Side-chain swaps in a minibinder against a bacterial pyrophosphokinase

The target is bacterial 2-amino-4-hydroxy-6-hydroxymethyldihydropteridine pyrophosphokinase.

Target sequence: MSNIAYIGIGTNLGDRLANYRKAVAAIGEIRDTRVTRESSLYESEPHGRARNWFLNGVVEVATELEAKELLKELQKIEASMGRKRAAKGKRASVSRTIDLDILLFNNETIESRTLTVPHPELTNRRFVLLPLSELAPALKHPQVGETISALLVASPDDKKVTFYKP

Starting binder sequence: MKKFKLSKDIKFLLSRIGKYNYSKYKEKYKELNEEYAKQAKEILEKAGDDEKTLIKEIGKPADENEEAGEILFTLIGRLILELEEEE

In silico complex, binder last:
């Protein structure tokens, strides 16, 4: 019996569309894992110290992996796609070719040193809630008890997120 | 039925949900589902043009059955798209 997970994908460096597509393909190559649905792509306003707009989306996967095993595979993909190392004496806060986050894993709540599911920023990020609502509008957040679409409408995040037509 | 004044984001979301889920559910409920159609109309009438109420009311059936929630999202999305096209 496969587990169902939702993976948030974000990129704001280089050829964002090519990097996004490469990440989706790599996720589909994870052992015992299949991408079952993909959201539309969205462009979102940068936050933090980022200067470039993000390209964001969500994929639904069916996997035989447990959540921590899936996390390790996602981390391998991030590393292989060229996570920029911090300059000496600087923080490593900024440059990634790709960000991959486990948003939801089945209807589970997981709290460990290395993994928190549902993703702790899910309710505050329109750039996640919008593509996730596209795939799973009626899915209940296991801790908050609201549907993903209700979380989108209620979210205080006012960052711009718009449909990206490739 | 009155036209709904929904934000661009919600209109776009509902149109995408209708597209993605329609084929999944049309054959399963092809012979129908008068109860879901009745629920969809009741939700639209209750919400009027308040999108927060609309989304909240769709979410109530999902409390017991996520599939029922997705079916209602799909039906309501298609009803709203049909009403918008009449403009």
């Amino acid at each position: 019996m496969s587990n169902i997970a939702y993976i948030g994908i974000g990129t704001n460096l280089g050829d964002r569309l090519a990097n996004y597509r490469k990440a989706v393909a790599a996720i589909g190559e994870i052992r015992d894992t299949r991408v079952t649905r993909e959201s539309s792509l969205y462009e979102s306003e940068p936050h933090g110290r980022a200067r470039n707009w993000f390209l964001n989306g969500v994929v639904e996967v069916a996997t035989e992996l447990e959540a921590k095993e899936l996390l390790k595979e996602l981390q391998k993909i991030e590393a292989s796609m060229g996570r920029k190392r911090a300059a000496k004496g600087k923080r490593a806060s900024v440059s990634r070719t790709i960000d991959l986050d486990i948003l939801l894993f089945n209807n589970e709540t997981i709290e460990s040193r290395t993994l928190t599911v549902p993703h702790p920023e899910l309710t505050n990020r329109r750039f996640v809630l919008l593509p996730l609502s596209e795939l799973a509008p009626a899915l209940k957040h296991p801790q908050v008890g609201e549907t993903i679409s209700a979380l989108l409408v209620a979210s205080p995040d006012d960052k711009k997120v718009t449909f990206y037509k490739p | 039925m009155k036209k709904f004044k929904l934000s661009k984001d919600i209109k776009f979301l509902l149109s995408r949900i209708g597209k993605y889920n329609y084929s999944k559910y049309k054959e399963k409920y092809k012979e129908l589902n008068e109860e879901y159609a009745k629920q969809a109309k009741e939700i639209l009438e209750k919400a009027g043009d308040d999108e927060k109420t609309l989304i909240k009311e769709i979410g109530k059936p999902a409390d017991e059955n996520e599939e029922a929630g997705e079916i209602l999202f799909t039906l309501i999305g298609r009803l709203i798209l049909e009403l918008e096209e009449e403009e």

All structures and outcomes here are computed predictions, and none has been tested by experiment.

The first mutant makes the swaps Phe12→Leu/Arg16→Gly/Ile17→Leu in the binder's first helix. Phe12 rests on target Tyr42 and Phe163, and Ile17 on target Glu134 and Pro137, while Arg16 hydrogen-bonds to target Ser40 and forms a salt bridge with Glu134. The calculation strongly disfavors the mutant and cannot place it reliably, so the starting design remains the running best. Glycine can replace neither of the arginine's polar links, which is probably part of the cost.

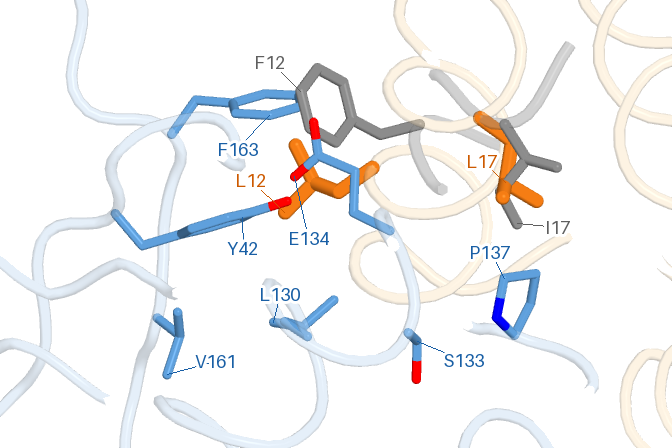
Phe12→Leu/Ile17→Leu is shown near target Tyr42, Glu134, Pro137 and Phe163, with old side chains gray, new ones orange and target residues blue. Only one of the repeated predictions is pictured each time, with dashes for its possible hydrogen bonds; the description keeps to bonds found in a majority of the models.

Phe12→His/Tyr36→Phe/Ile55→Val changes the same phenylalanine, a first-helix tyrosine with no lasting target contact, and a second-helix isoleucine lying against target Ser149, Ala150 and Val153. The set is predicted to be harmful. No dependable binding geometry emerges, and the loss cannot be assigned to any one swap.

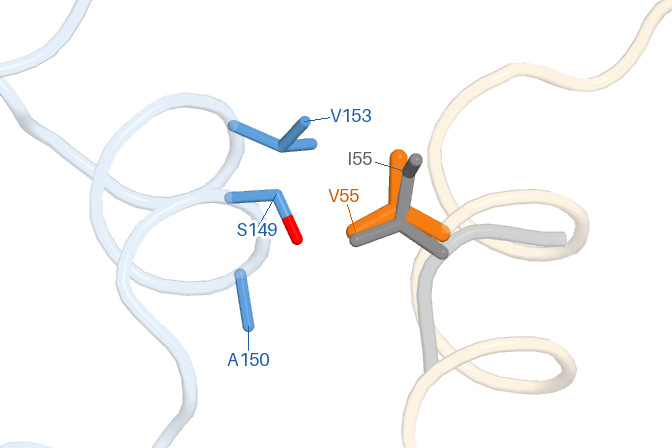
Ile55→Val appears beside target Ser149, Ala150 and Val153.

In Gly59→Ala/Glu66→Pro/Arg78→Lys, the second-helix glycine grazes target Thr147. In the third helix, Glu66 leans on target Ala138 and Leu139, and Arg78 has no regular partner on the target. This mutant is disfavored, and its placement is uncertain. Proline restricts the backbone and may fit poorly beside this target loop.

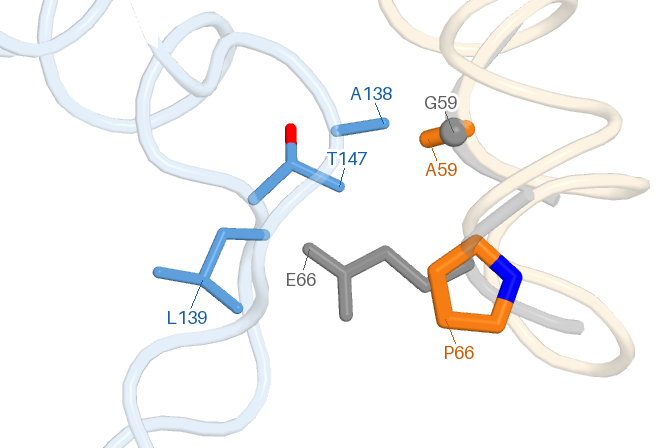
Glu66→Pro/Gly59→Ala is drawn with target Ala138, Leu139 and Thr147.

Phe73→Tyr adds a hydroxyl to a third-helix ring that sits against target Pro137, Ala138 and Ser149. The swap is predicted to be harmful. There is no trustworthy complex to inspect, but a hydroxyl needs room and is costly to remove from water, so the site plausibly prefers a nonpolar ring.

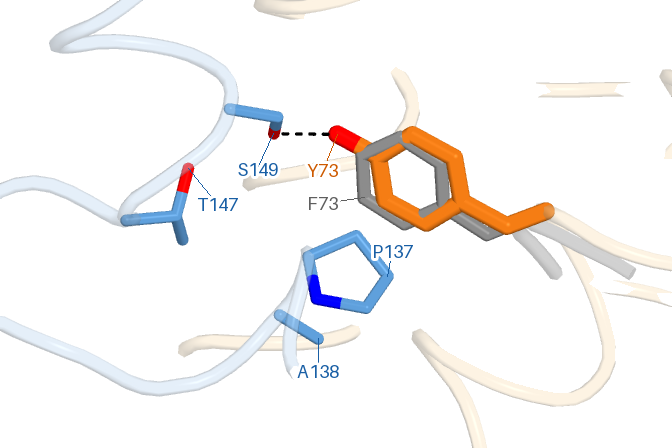
Phe73→Tyr is shown among target Pro137, Ala138, Thr147 and Ser149.

Next comes Leu13→Ala/Tyr20→Glu/Glu70→Asp. In the first helix, Leu13 meets target Ser133 and Glu134, and Tyr20 touches Glu134 while hydrogen-bonding to the backbone of target Glu38. Third-helix Glu70 skims target Leu135, Ala136 and Ala138. The combination is heavily disfavored, with no clear docking arrangement. Likely liabilities are lost packing at position 13 and a new negative charge near the target's glutamates.

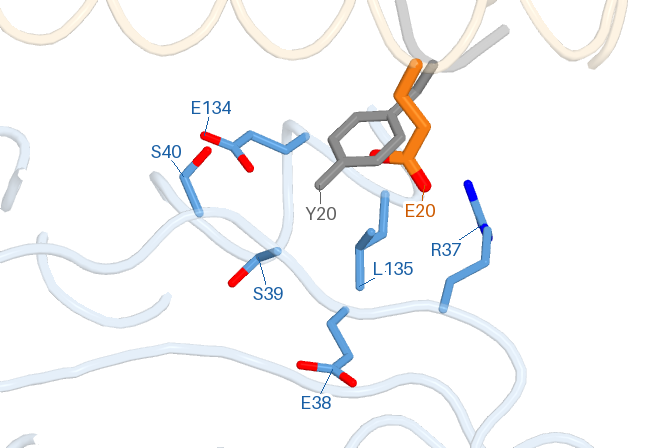
Tyr20→Glu appears with target Arg37, Glu38, Glu134 and Leu135.

Phe12→Tyr/Arg16→Lys/Ile17→Leu makes conservative changes to the binder residues facing target Tyr42, Phe163, Ser40, Glu134 and Pro137. Together they are predicted to be very harmful, and the binder's position becomes unclear. Preserving chemical class is apparently not enough: lysine keeps the charge, for example, but lacks arginine's flat array of hydrogen-bond donors.

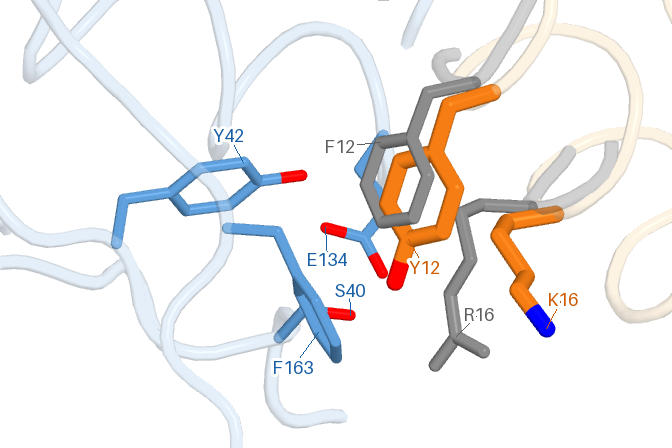
Arg16→Lys/Phe12→Tyr is overlaid on the earlier design's pose, near target Ser40, Tyr42, Glu134 and Phe163.

Leu13→Asn/Ala62→Trp/Glu70→Phe alters the leucine against target Ser133 and Glu134, the lightly engaged Glu70, and a second-helix alanine that brushes target Ala138, Lys140 and Thr147. The calculation strongly disfavors this mutant and settles on no reliable complex. A polar amide may suit the leucine's site badly, or the large rings may crowd the target loop.

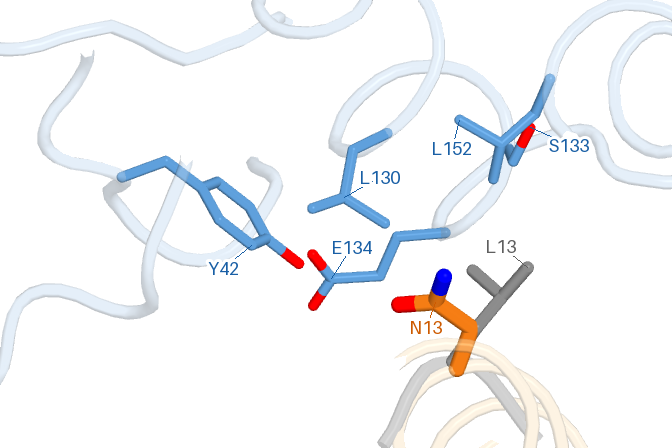
Leu13→Asn is superimposed on the earlier design's pose, beside target Leu130, Ser133 and Glu134.

With Phe12→Gly/Arg16→Met/Ala62→Gly, the swaps fall on the ring against target Tyr42 and Phe163, the arginine linked to target Ser40 and Glu134, and the same peripheral alanine. The predicted harm is large, and the binding mode is unresolved. Glycine offers no side chain for packing and methionine cannot form a salt bridge, so both may contribute.

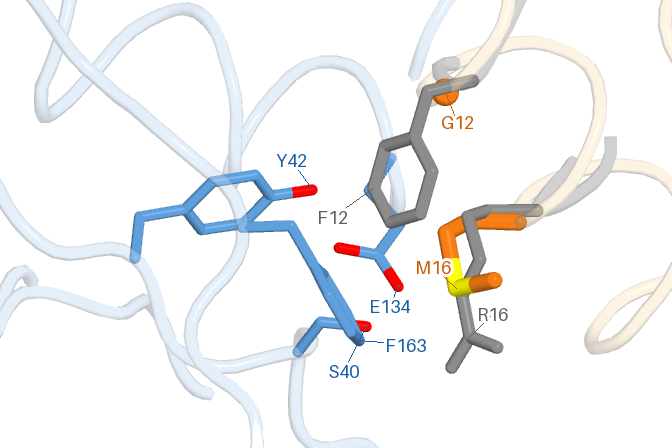
Arg16→Met/Phe12→Gly is drawn with target Ser40, Tyr42, Glu134 and Phe163.

Arg16→Lys/Ala62→Glu/Glu66→Asp changes that arginine and alanine along with the glutamate resting on target Ala138 and Leu139. It is disfavored by the calculation. Without a dependable structure the cause stays open, though lysine may again be an imperfect substitute for arginine.

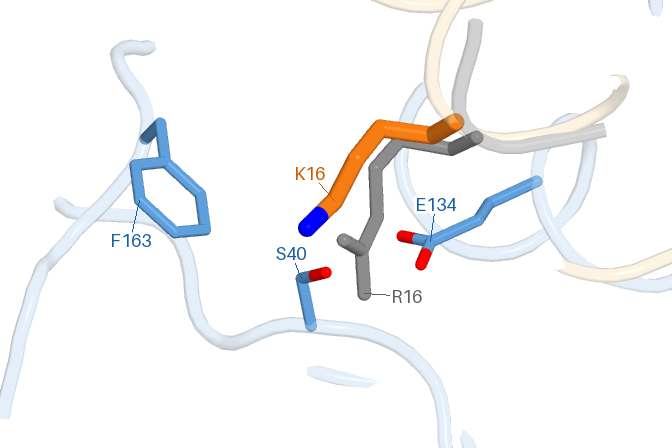
Arg16→Lys is shown near target Ser40, Glu134 and Phe163.

Glu66→Gln exchanges the acid beside target Ala138 and Leu139 for an amide of similar size. The calculation favors the swap, and this mutant becomes the running best. Gln66 stays against target Leu139, while binder Ala62 now settles onto target Ala138. A neutral group is probably easier to hold against these nonpolar loop residues than a charged one.

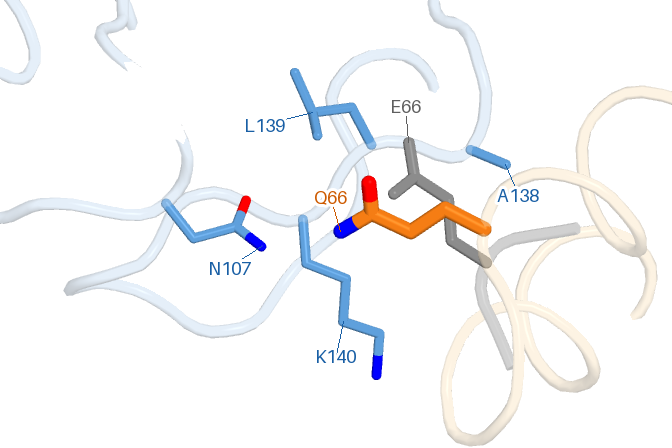
Glu66→Gln appears with target Asn107, Ala138, Leu139 and Lys140.

Gly69→Ala adds a methyl group where the third helix just reaches target Ala138. It is predicted to be harmless but brings no gain, so it is not kept. The alanine's contact is equally faint, which may explain the indifference.

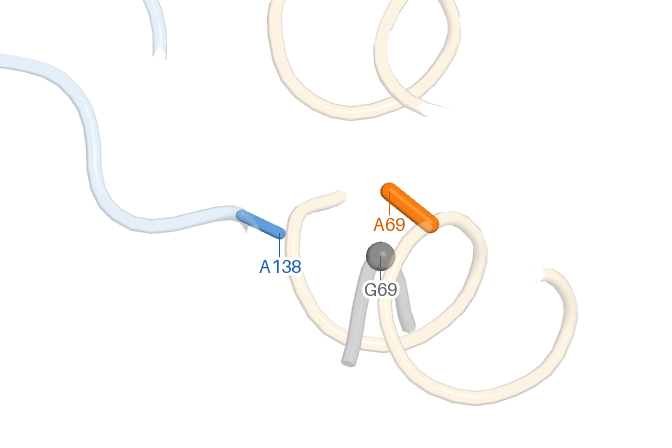
Gly69→Ala is drawn beside target Ala138.

In Ile10→Met/Leu13→Ala/Gln66→Glu, first-helix Ile10 lies on target Val153, Leu13 on target Ser133 and Glu134, and Gln66 on target Leu139. The mutant is strongly disfavored and cannot be positioned with confidence. It undoes the helpful swap at position 66, and alanine may also be too small at position 13.

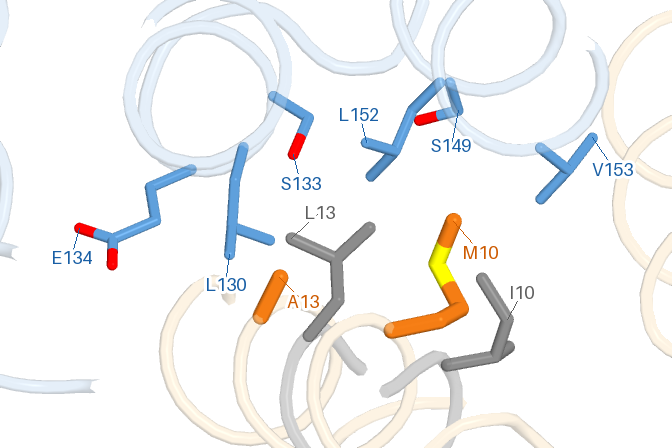
Leu13→Ala/Ile10→Met is shown with target Leu130, Ser133, Glu134 and Val153.

Phe12→His/Leu13→Val/Gly69→Ala revisits the ring on target Tyr42 and Phe163, the leucine on target Ser133 and Glu134, and the glycine near target Ala138. This set is predicted to be helpful, and all three swaps enter the running best. His12 hydrogen-bonds to target Ser40 while staying against Phe163, and Val13 adds target Leu130 to the leucine's partners. Binder Asp9 gains contact with target Leu130, and binder Ile10 with target Leu152, while binder Ala62 shifts from target Ala138 to Lys140. Ala69 remains marginal and made no difference alone, so the benefit probably comes from the first helix, which may seat better with smaller side chains. His12 also occurred in a disfavored mutant, a reminder that a group's outcome is no verdict on each member.

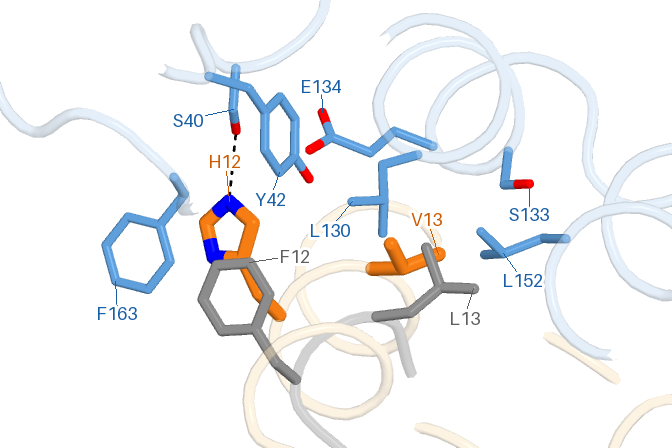
Leu13→Val/Phe12→His appears among target Ser40, Tyr42, Leu130, Glu134 and Phe163.

Arg16→Gln/Asn21→Thr/Glu70→Met replaces the arginine paired with target Ser40 and Glu134, a first-helix asparagine grazing target Arg37, and a glutamate grazing target Ala138. The calculation disfavors it. Gln16 still touches target Glu134 but makes neither polar link, and Thr21 has no persistent contact. Met70 gains packing against target Pro137 and Ala138, apparently too little to compensate.

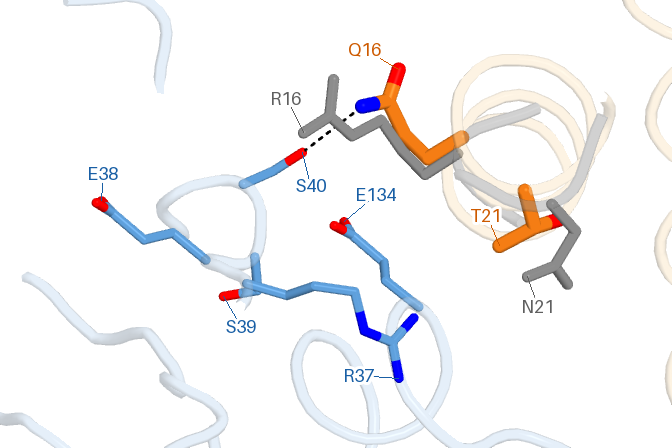
Arg16→Gln/Asn21→Thr is drawn with target Arg37, Ser40 and Glu134.

Before the swaps Ile17→Phe/Asn21→Lys/Ile55→Val, Ile17 rests on target Glu134 and Pro137, Asn21 lies near target Arg37, and Ile55 meets target Ser149 and Val153. The change is predicted to be very harmful. Phe17 now contacts target Leu135 and Pro137, Val55 adds target Ala150, and Lys21 puts a positive charge close to that of target Arg37. Binder Arg16 loses its salt bridge, while Val13 and Tyr20 lose packing against target Glu134 and Leu135 respectively. New hydrogen bonds run from binder His12 to target Glu134 and from binder Gln66 to the backbone of target Ala138. Charge repulsion and disturbance by the bulky ring plausibly outweigh them.

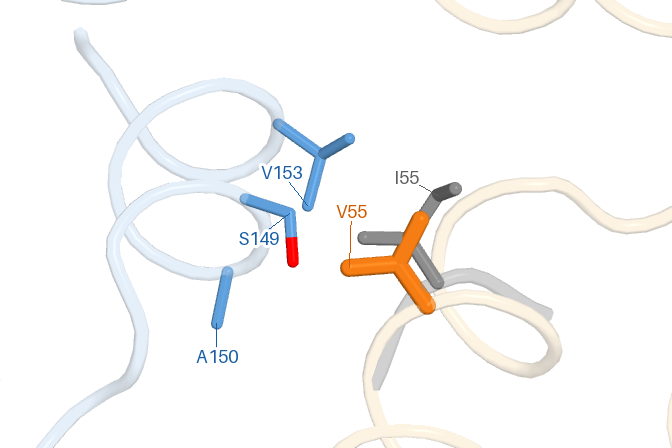
Ile55→Val is shown against target Ser149, Ala150 and Val153.

Lys11→Met/Tyr20→Met/Asn65→Asp includes two residues without stable target contacts, Lys11 in the first helix and Asn65 in a loop. Tyr20 hydrogen-bonds to the backbone of target Glu38 and lies on target Glu134 and Leu135. Favored by the calculation, this mutant becomes the running best. Met20 keeps the packing without the hydrogen bond, and Met11 and Asp65 remain unengaged. That bond seems dispensable, but the contacts do not explain the gain.

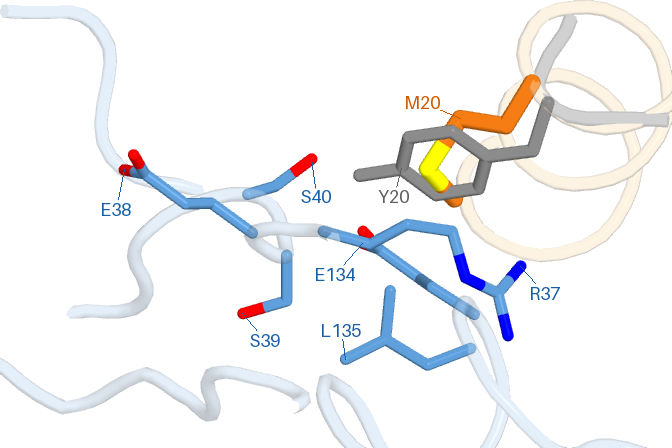
Tyr20→Met appears near target Glu38, Glu134 and Leu135.

Lys30→Pro changes a first-helix residue that has no sustained contact with the target. The calculation neither favors nor disfavors it, and the running best keeps its lysine. Pro30 is likewise away from the interface. Proline usually strains a helix, but no cost is evident here.

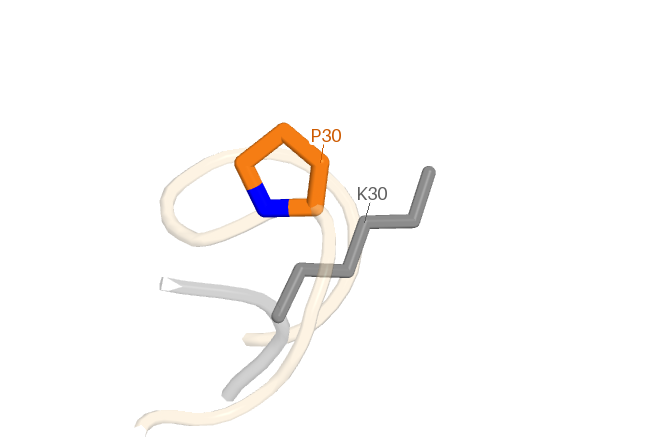
Lys30→Pro is shown with no target residue close enough to draw.

Arg16→Gln/Ile55→Val/Phe73→Tyr involves all three helices: the arginine linked to target Ser40 and Glu134, the isoleucine on target Ser149 and Val153, and the ring on target Pro137, Ala138 and Ser149. The mutant is predicted to be harmful. Gln16 loses both polar links, Val55 adds target Ala150, and Tyr73 hydrogen-bonds to target Ser149 but leaves Ala138. The lost arginine and the tyrosine, already disfavored alone, are the likely causes.

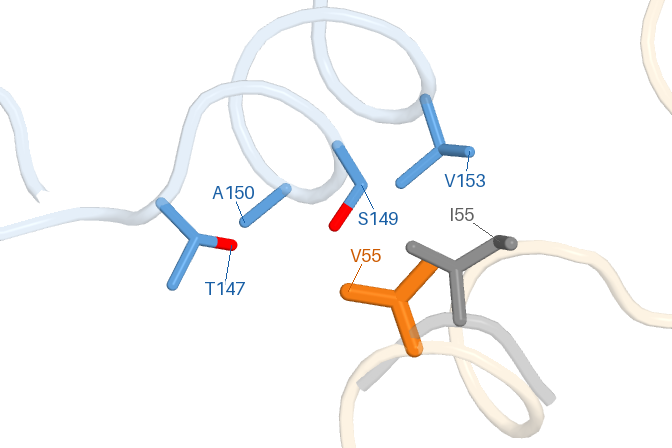
Ile55→Val is drawn with target Thr147, Ser149, Ala150 and Val153.

The best design overall carries Lys11→Met/Phe12→His/Leu13→Val/Tyr20→Met/Asn65→Asp/Glu66→Gln/Gly69→Ala. The calculation strongly favors it over the start and models its interface with confidence.

Final binder sequence: MKKFKLSKDIMHVLSRIGKMNYSKYKEKYKELNEEYAKQAKEILEKAGDDEKTLIKEIGKPADEDQEAAEILFTLIGRLILELEEEE

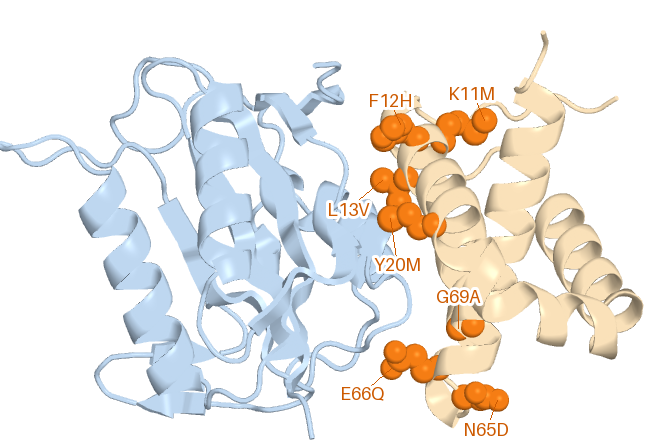
The whole final complex is shown with the target pale blue, the binder pale orange and side chains that differ from the start as orange spheres.

Against this target, the predictions favor a binder whose first helix combines specific polar links with compact packing. Arginine at position 16 joins target Ser40 and Glu134, and every mutant replacing it is disfavored, though it is never changed alone. Binder Asp9 forms a salt bridge with target Arg126, and binder Asn21 hydrogen-bonds to target Arg37. Histidine at 12 and valine at 13 are favored in combination, the first reaching target Ser40, Tyr42 and Phe163, the second target Leu130, Ser133 and Glu134. Binder Ile10, Ile17 and Met20 supply nonpolar packing around them.

On the other helices, single swaps give the clearest guidance: neutral glutamine over glutamate at 66, beside target Ala138 and Leu139, and phenylalanine over tyrosine at 73. The favored design also keeps binder Lys52 and Ile55 against target Val153, and binder Asp63 paired with target Lys140. On the weaker evidence of combined swaps, the predictions argue against tiny or polar residues at 13, leucine or phenylalanine at 17, an acid at 20, a positive charge at 21 and valine at 55.